Designing a nanobody against a clostridial UPF0122 protein

How can a binder grip a surface where greasy side chains sit among charged ones? The site on UPF0122 protein KHW57_04415, from Clostridium sp., is mostly helical and mixes aromatic and aliphatic groups with many carboxylates and several lysines. Covering nonpolar surface releases water, but burying a charge without a partner is costly.

Target sequence: MEEFIYYNELYDIYKPLLTIKQQQYFEEYYYNNLSLSEISENYDISRNAISKQINVIRDKLKDYENKLNLHTKKEKIYKALESTSDHAVAEIIKNII

Starting nanobody: QVQLQESGGGLEQAGDSLRLSCAASGLSVGYYPMGWFRQAPGKEREFVAYISGSSGFTYYTNSVKGRFTISRDNAKNTVYLQMNSLKPEDTAVYYCARIFILGVGGKLSAEYYWGQGTQVTVSS

Nothing here is measured in a laboratory; all structures and binding effects are predicted by computation. Residues are numbered sequentially along each chain, not by an antibody scheme. Target residues are labelled as such, and all others are the binder's. Each candidate is made from the running best, initially the starting nanobody, and compared with it.

1. Q: Y59 in CDR2 packs against target F4 and N33. True or false: Y59H is predicted to favor binding. A: False; predicted binding is about the same, and the running best stands. H59 still touches target F4 and hydrogen-bonds to target N33, so a smaller, more polar ring seems to do a similar job.

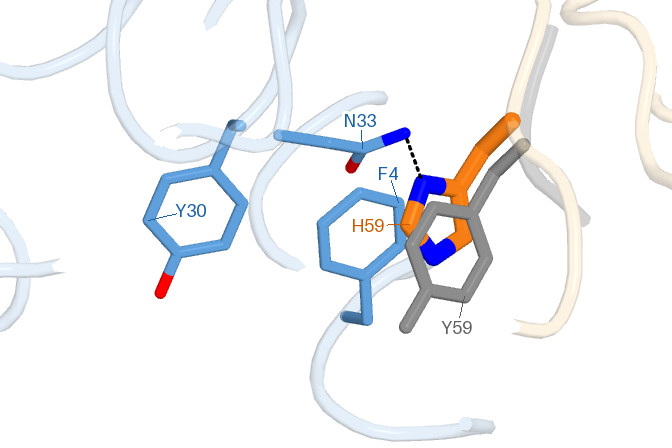
Y59H beside target F4, Y30 and N33, with the old side chain gray, the new one orange and target residues blue. Only one of the repeated predictions is pictured each time, with dashes for its possible hydrogen bonds; a bond that most other predictions lack is treated as absent in the text.

2. Q: In CDR2, Y50 rests on target I5 and hydrogen-bonds to target E9, which G53 only grazes. Would the model bind better or worse after Y50N and G53S? A: Neither, it should be similar, so neither mutation is kept. N50 retains only the target I5 contact, while S53 hydrogen-bonds to target E9 and D12. These new bonds may be offset by packing lost at Y32 and I101.

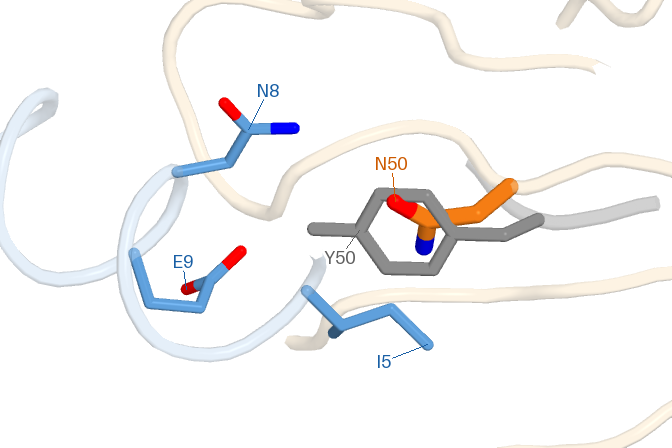
Y50N with target I5, N8 and E9.

3. Q: Y50 contacts target I5 and E9, and R98 in CDR3 forms a salt bridge with target E82. Predict the direction in which Y50K with R98S shifts affinity. A: Downward; predicted affinity drops, and the candidate is dropped too. K50 lies along target F4, I5 and N8 without pairing with target E9, and S98 makes no lasting contact. Either the missing salt bridge or the unpartnered lysine could be responsible.

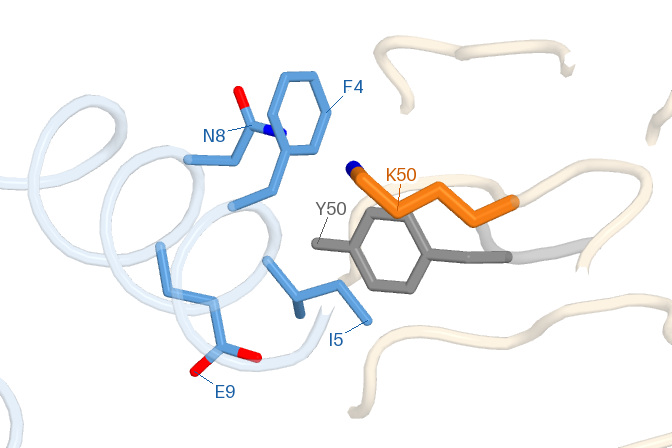
Y50K with target F4, I5, N8 and E9.

4. Q: Y31 in CDR1 packs on target Y78 and K94 and hydrogen-bonds to target E91 and N95; L108 in CDR3 touches target E3 and Y6. Is the Y31N, L108I variant predicted to bind better, worse or the same? A: The same, roughly, and the running best stays. N31 keeps only target Y78, while I108 adds target E2 to the leucine's contacts. The tyrosine's hydrogen bonds may be worth little, as is common where water competes.

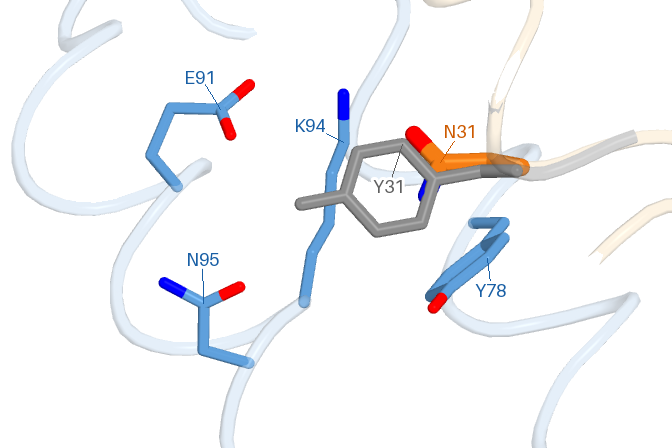
Y31N with target Y78, E91, K94 and N95.

5. Q: Y31 reaches target Y78, E91, K94 and N95, and Y50 meets target I5 and E9. True or false: Y31S with Y50R is predicted to favor binding. A: False; the pair is predicted to disfavor it and is set aside. S31 touches only target Y78, and R50 lies against target I5 and N8 with no salt bridge. Since shrinking residue 31 was tolerated in candidate 4, a cation at 50 is the likelier problem.

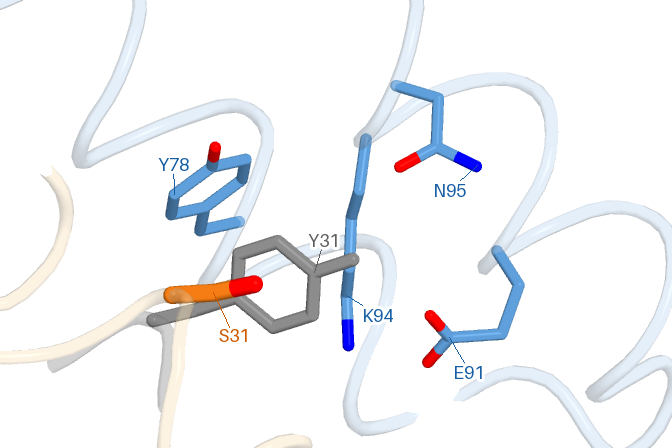
Y31S with target Y78, E91, K94 and N95.

6. Q: G26 in CDR1 just brushes target E82, and F57 in CDR2 sits against target N8, Y30 and Y31. Would the model bind better or worse after G26I and F57L? A: Neither, it should be similar, and nothing is carried forward. I26 reaches target H87, L57 lets go of target Y30, and Y113 gains a hydrogen bond to target K79. Position 57 apparently can do without a phenyl ring.

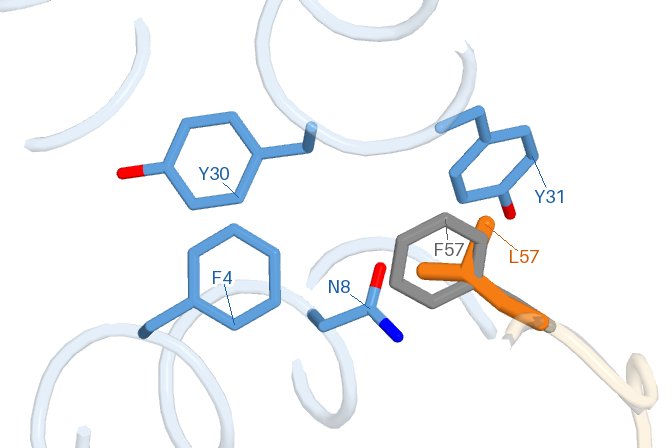
F57L with target F4, N8, Y30 and Y31.

7. Q: F57 packs on target N8, Y30 and Y31, and F100 in CDR3 on target E75 and K79. Predict the direction in which F57H with F100I shifts affinity. A: Upward; predicted affinity rises, and this becomes the running best. H57 stays on target Y31 and hydrogen-bonds to the backbone of target Y30, which phenylalanine's side chain cannot do. I100 keeps target E75, and the I101 backbone gains a hydrogen bond to target H71, though Y50 loses its bond to target E9. Either mutation, or both, could supply the gain.

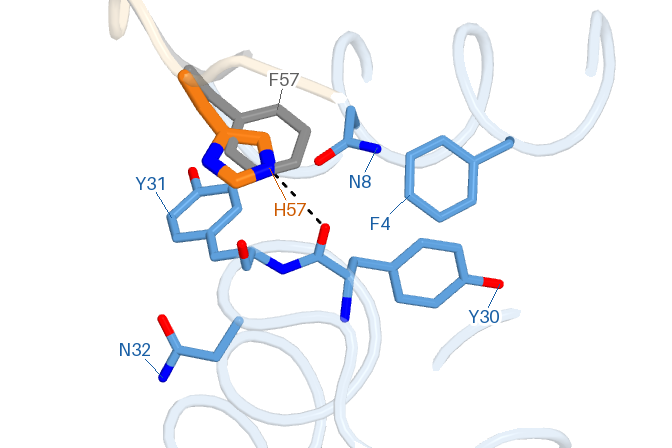
F57H with target F4, N8, Y30, Y31 and N32.

8. Q: G26 is barely in reach of target E82, while Y31 packs on target Y78 and K94 and hydrogen-bonds to target N95. Is the G26Y, Y31S variant predicted to bind better, worse or the same? A: About the same, so the running best holds. Y26 leans on target H87, and S31 keeps only target Y78. Tolerance of serine here adds to the suspicion that arginine was the trouble in candidate 5.

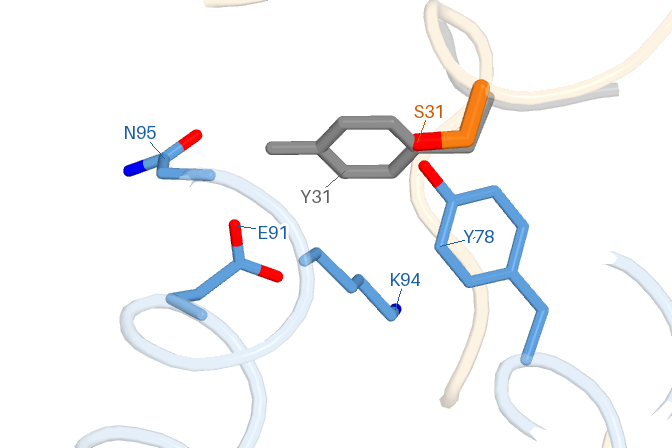
Y31S with target Y78, E91, K94 and N95.

9. Q: Y32 in CDR1 packs on target Y78 and hydrogen-bonds to its backbone and to target E82. I101 in CDR3 packs on target E2, I5 and Y6, its backbone bonded to target H71. True or false: Y32R with I101F is predicted to favor binding. A: False; predicted binding weakens, and both are discarded. R32 makes salt bridges with target E75 and E82, and F101 spreads onto target E9 and H71, but the backbone bonds to target Y78 and H71 disappear. The larger ring may crowd its site, or the salt bridges may not repay that loss.

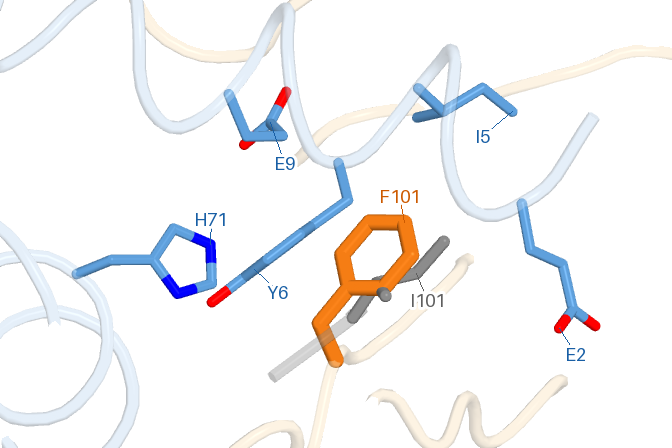
I101F with target E2, I5, Y6, E9 and H71.

10. Q: Y59 now lies against target M1, F4 and N33, and I99 in CDR3 against target I5. Would the model bind better or worse after Y59E and I99D? A: Far worse, apparently, and the running best stays. No reliable pose emerges, so new contacts cannot be described. Plausibly, carboxylates are costly against nonpolar residues on an already acidic surface.

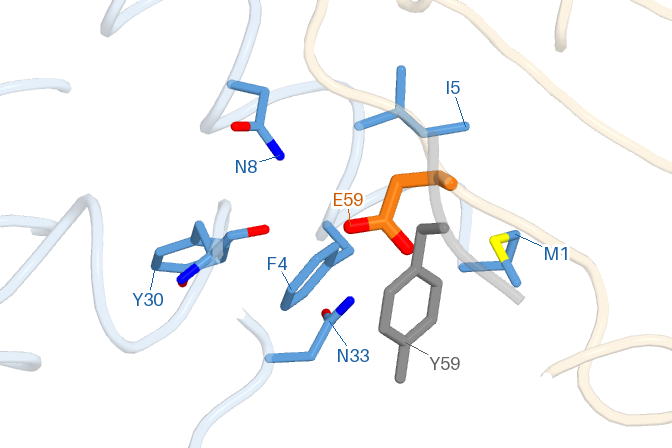
Y59E with target M1, F4, I5, N8, Y30 and N33.

11. Q: I101 nestles against target E2, I5 and Y6, with a backbone bond to target H71. Predict the direction in which I101V shifts affinity. A: Neither direction; predicted affinity is about unchanged, and isoleucine stays. V101 preserves all these contacts, suggesting that the extra carbon of isoleucine adds little.

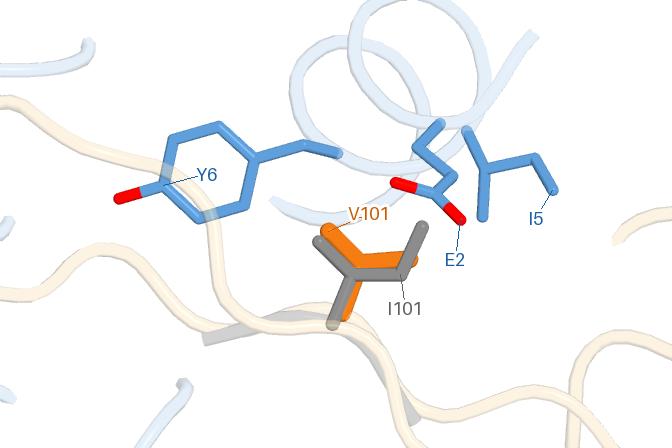
I101V with target E2, I5 and Y6.

12. Q: In CDR3, I99 packs on target I5, and L102 on target T72 and E75. Is the I99N, L102K variant predicted to bind better, worse or the same? A: Much worse, and it is rejected. N99 hardly meets target I5, and K102 finds no steady partner despite the nearby glutamate. R98 also loses its salt bridge, and I100 its hold on target E75. The loop probably relies on nonpolar side chains to seat it, though their shares cannot be separated.

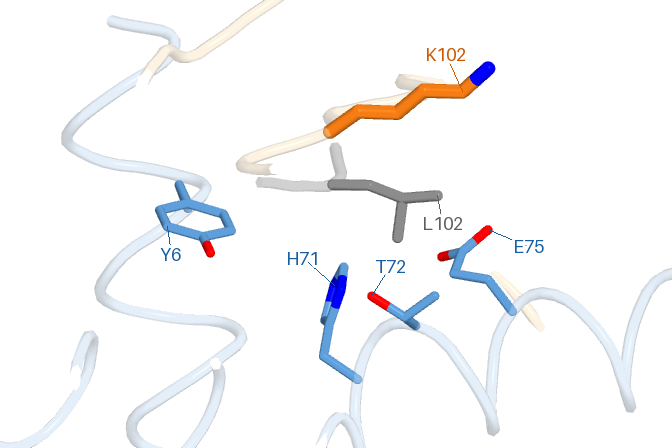
L102K with target Y6, H71, T72 and E75.

13. Q: The G53 backbone hydrogen-bonds to target E9, and R98 pairs with target E82 while lying near target K79. True or false: G53N with R98E is predicted to favor binding. A: False; it is predicted to disfavor binding, and the running best remains. N53 only skims target E9, D12 and K74, while E98 puts a negative charge beside target E82. Trading attraction for repulsion is a likely cause, and CDR3 also loses contacts with target E75 and H71.

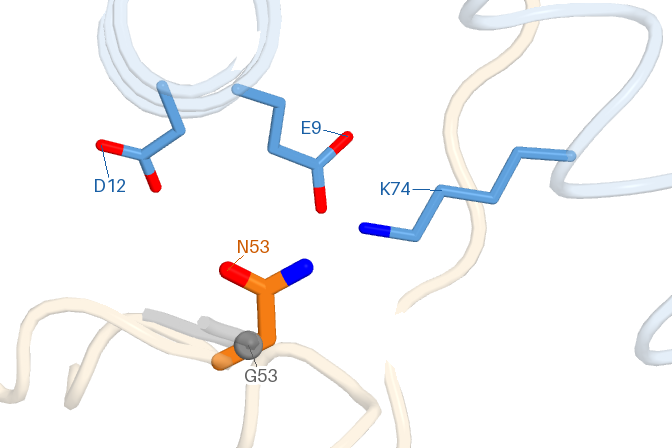
G53N with target E9, D12 and K74.

14. Q: L27 in CDR1 grazes target E82, the salt-bridge partner of R98. Would the model bind better or worse after L27K and R98N? A: Worse, apparently, so neither is adopted. K27 forms its own salt bridge with target E82, but N98 has no stable contact, and I100 leaves target E75. Perhaps R98 helps position CDR3, which a charge supplied from CDR1 would not do.

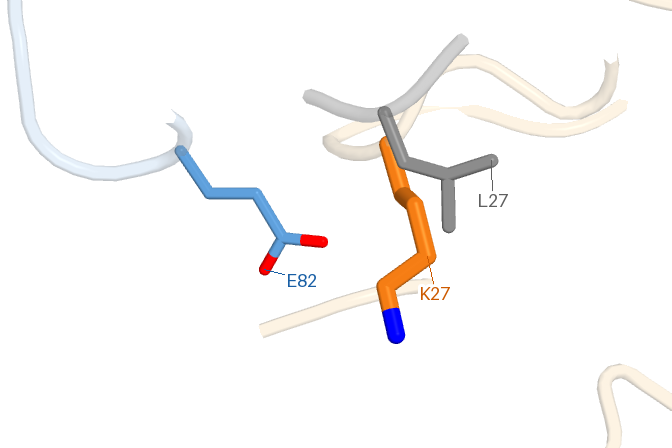
L27K with target E82.

15. Q: P33 in CDR1 packs on target I5 and E9. Predict the direction in which P33V shifts affinity. A: Upward; predicted affinity rises, and V33 joins the running best. Valine touches the same residues, and G53 loses its backbone bond to target E9, so the contacts do not explain the gain. A branched side chain might fit more snugly, or removing proline might relax the backbone.

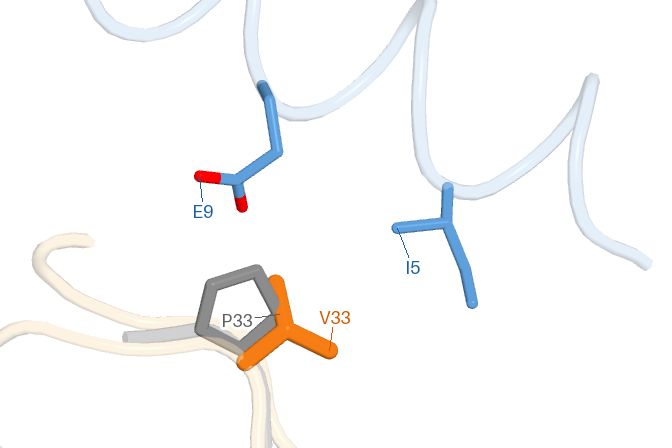
P33V with target I5 and E9.

16. Q: Y31 contacts target Y78, E91, K94 and N95, and I101 contacts target E2, I5, Y6 and H71. Is the Y31V, I101E variant predicted to bind better, worse or the same? A: Worse, and the running best is unchanged. V31 still packs on target Y78 and K94. E101 abandons the isoleucine's site for a salt bridge with target K79 and a backbone bond to target E75. That probably fails to repay the lost nonpolar packing.

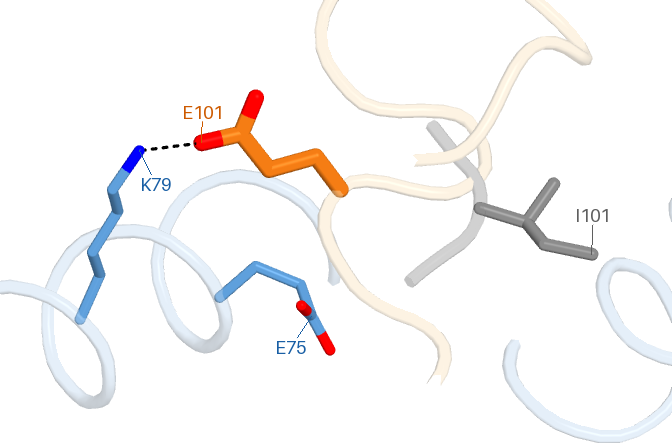
I101E with target E75 and K79, the old binder laid onto the new pose.

17. Q: Y31 again packs on target Y78 and K94 and bonds to target E91 and N95, while I101 rests on target E2, I5 and Y6. True or false: Y31V with I101V is predicted to favor binding. A: True, and both are carried forward. V31 keeps the packing without the hydrogen bonds, V101 keeps the isoleucine's contacts, and L27 and S28 settle onto target E82 and K94, respectively. The smaller residue at 31 may let CDR1 sit closer, although Y31V is never tested alone. Only position 101 differs from candidate 16, so glutamate accounts for the gap between them.

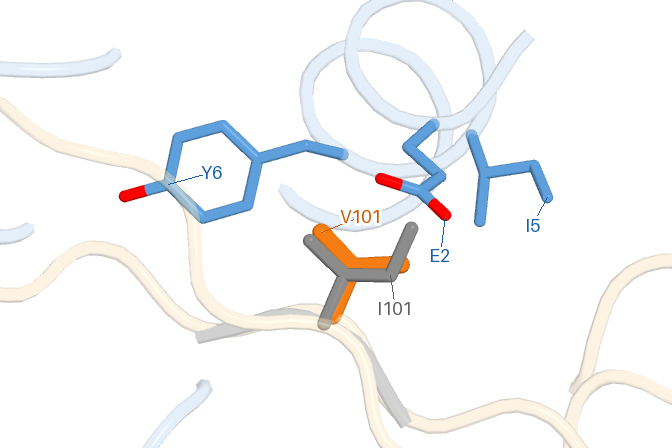
I101V with target E2, I5 and Y6.

Candidate 17 is the overall best. It carries Y31V, P33V, F57H, F100I and I101V, has a confidently modelled interface, and is predicted to bind far better than the starting nanobody.

Final nanobody: QVQLQESGGGLEQAGDSLRLSCAASGLSVGVYVMGWFRQAPGKEREFVAYISGSSGHTYYTNSVKGRFTISRDNAKNTVYLQMNSLKPEDTAVYYCARIIVLGVGGKLSAEYYWGQGTQVTVSS

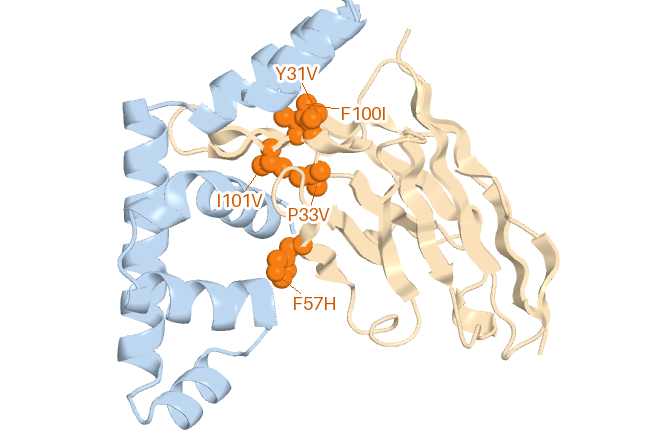
The whole final complex, with the target pale blue, the binder pale orange and side chains that differ from the start as orange spheres.

What does this target want from a binder? The predictions favor compact nonpolar side chains: V33, I99 and V101 around target I5, I100 and L102 along target E75, and V31 against target Y78 and K94. They favor keeping R98 and Y32 as partners for target E82, with uncharged rings at 50 and 59 by target F4 and histidine at 57 by target Y31. Positions 26, 31 and 108 appear tolerant of the changes tried.

They disfavor replacing R98, putting polar or charged groups at 99, 101 or 102, and placing a long cation at 50, although most of this evidence comes from paired mutations. Extra salt bridges do not guarantee better predicted binding on this charged surface, so avoid giving up close nonpolar packing to gain one.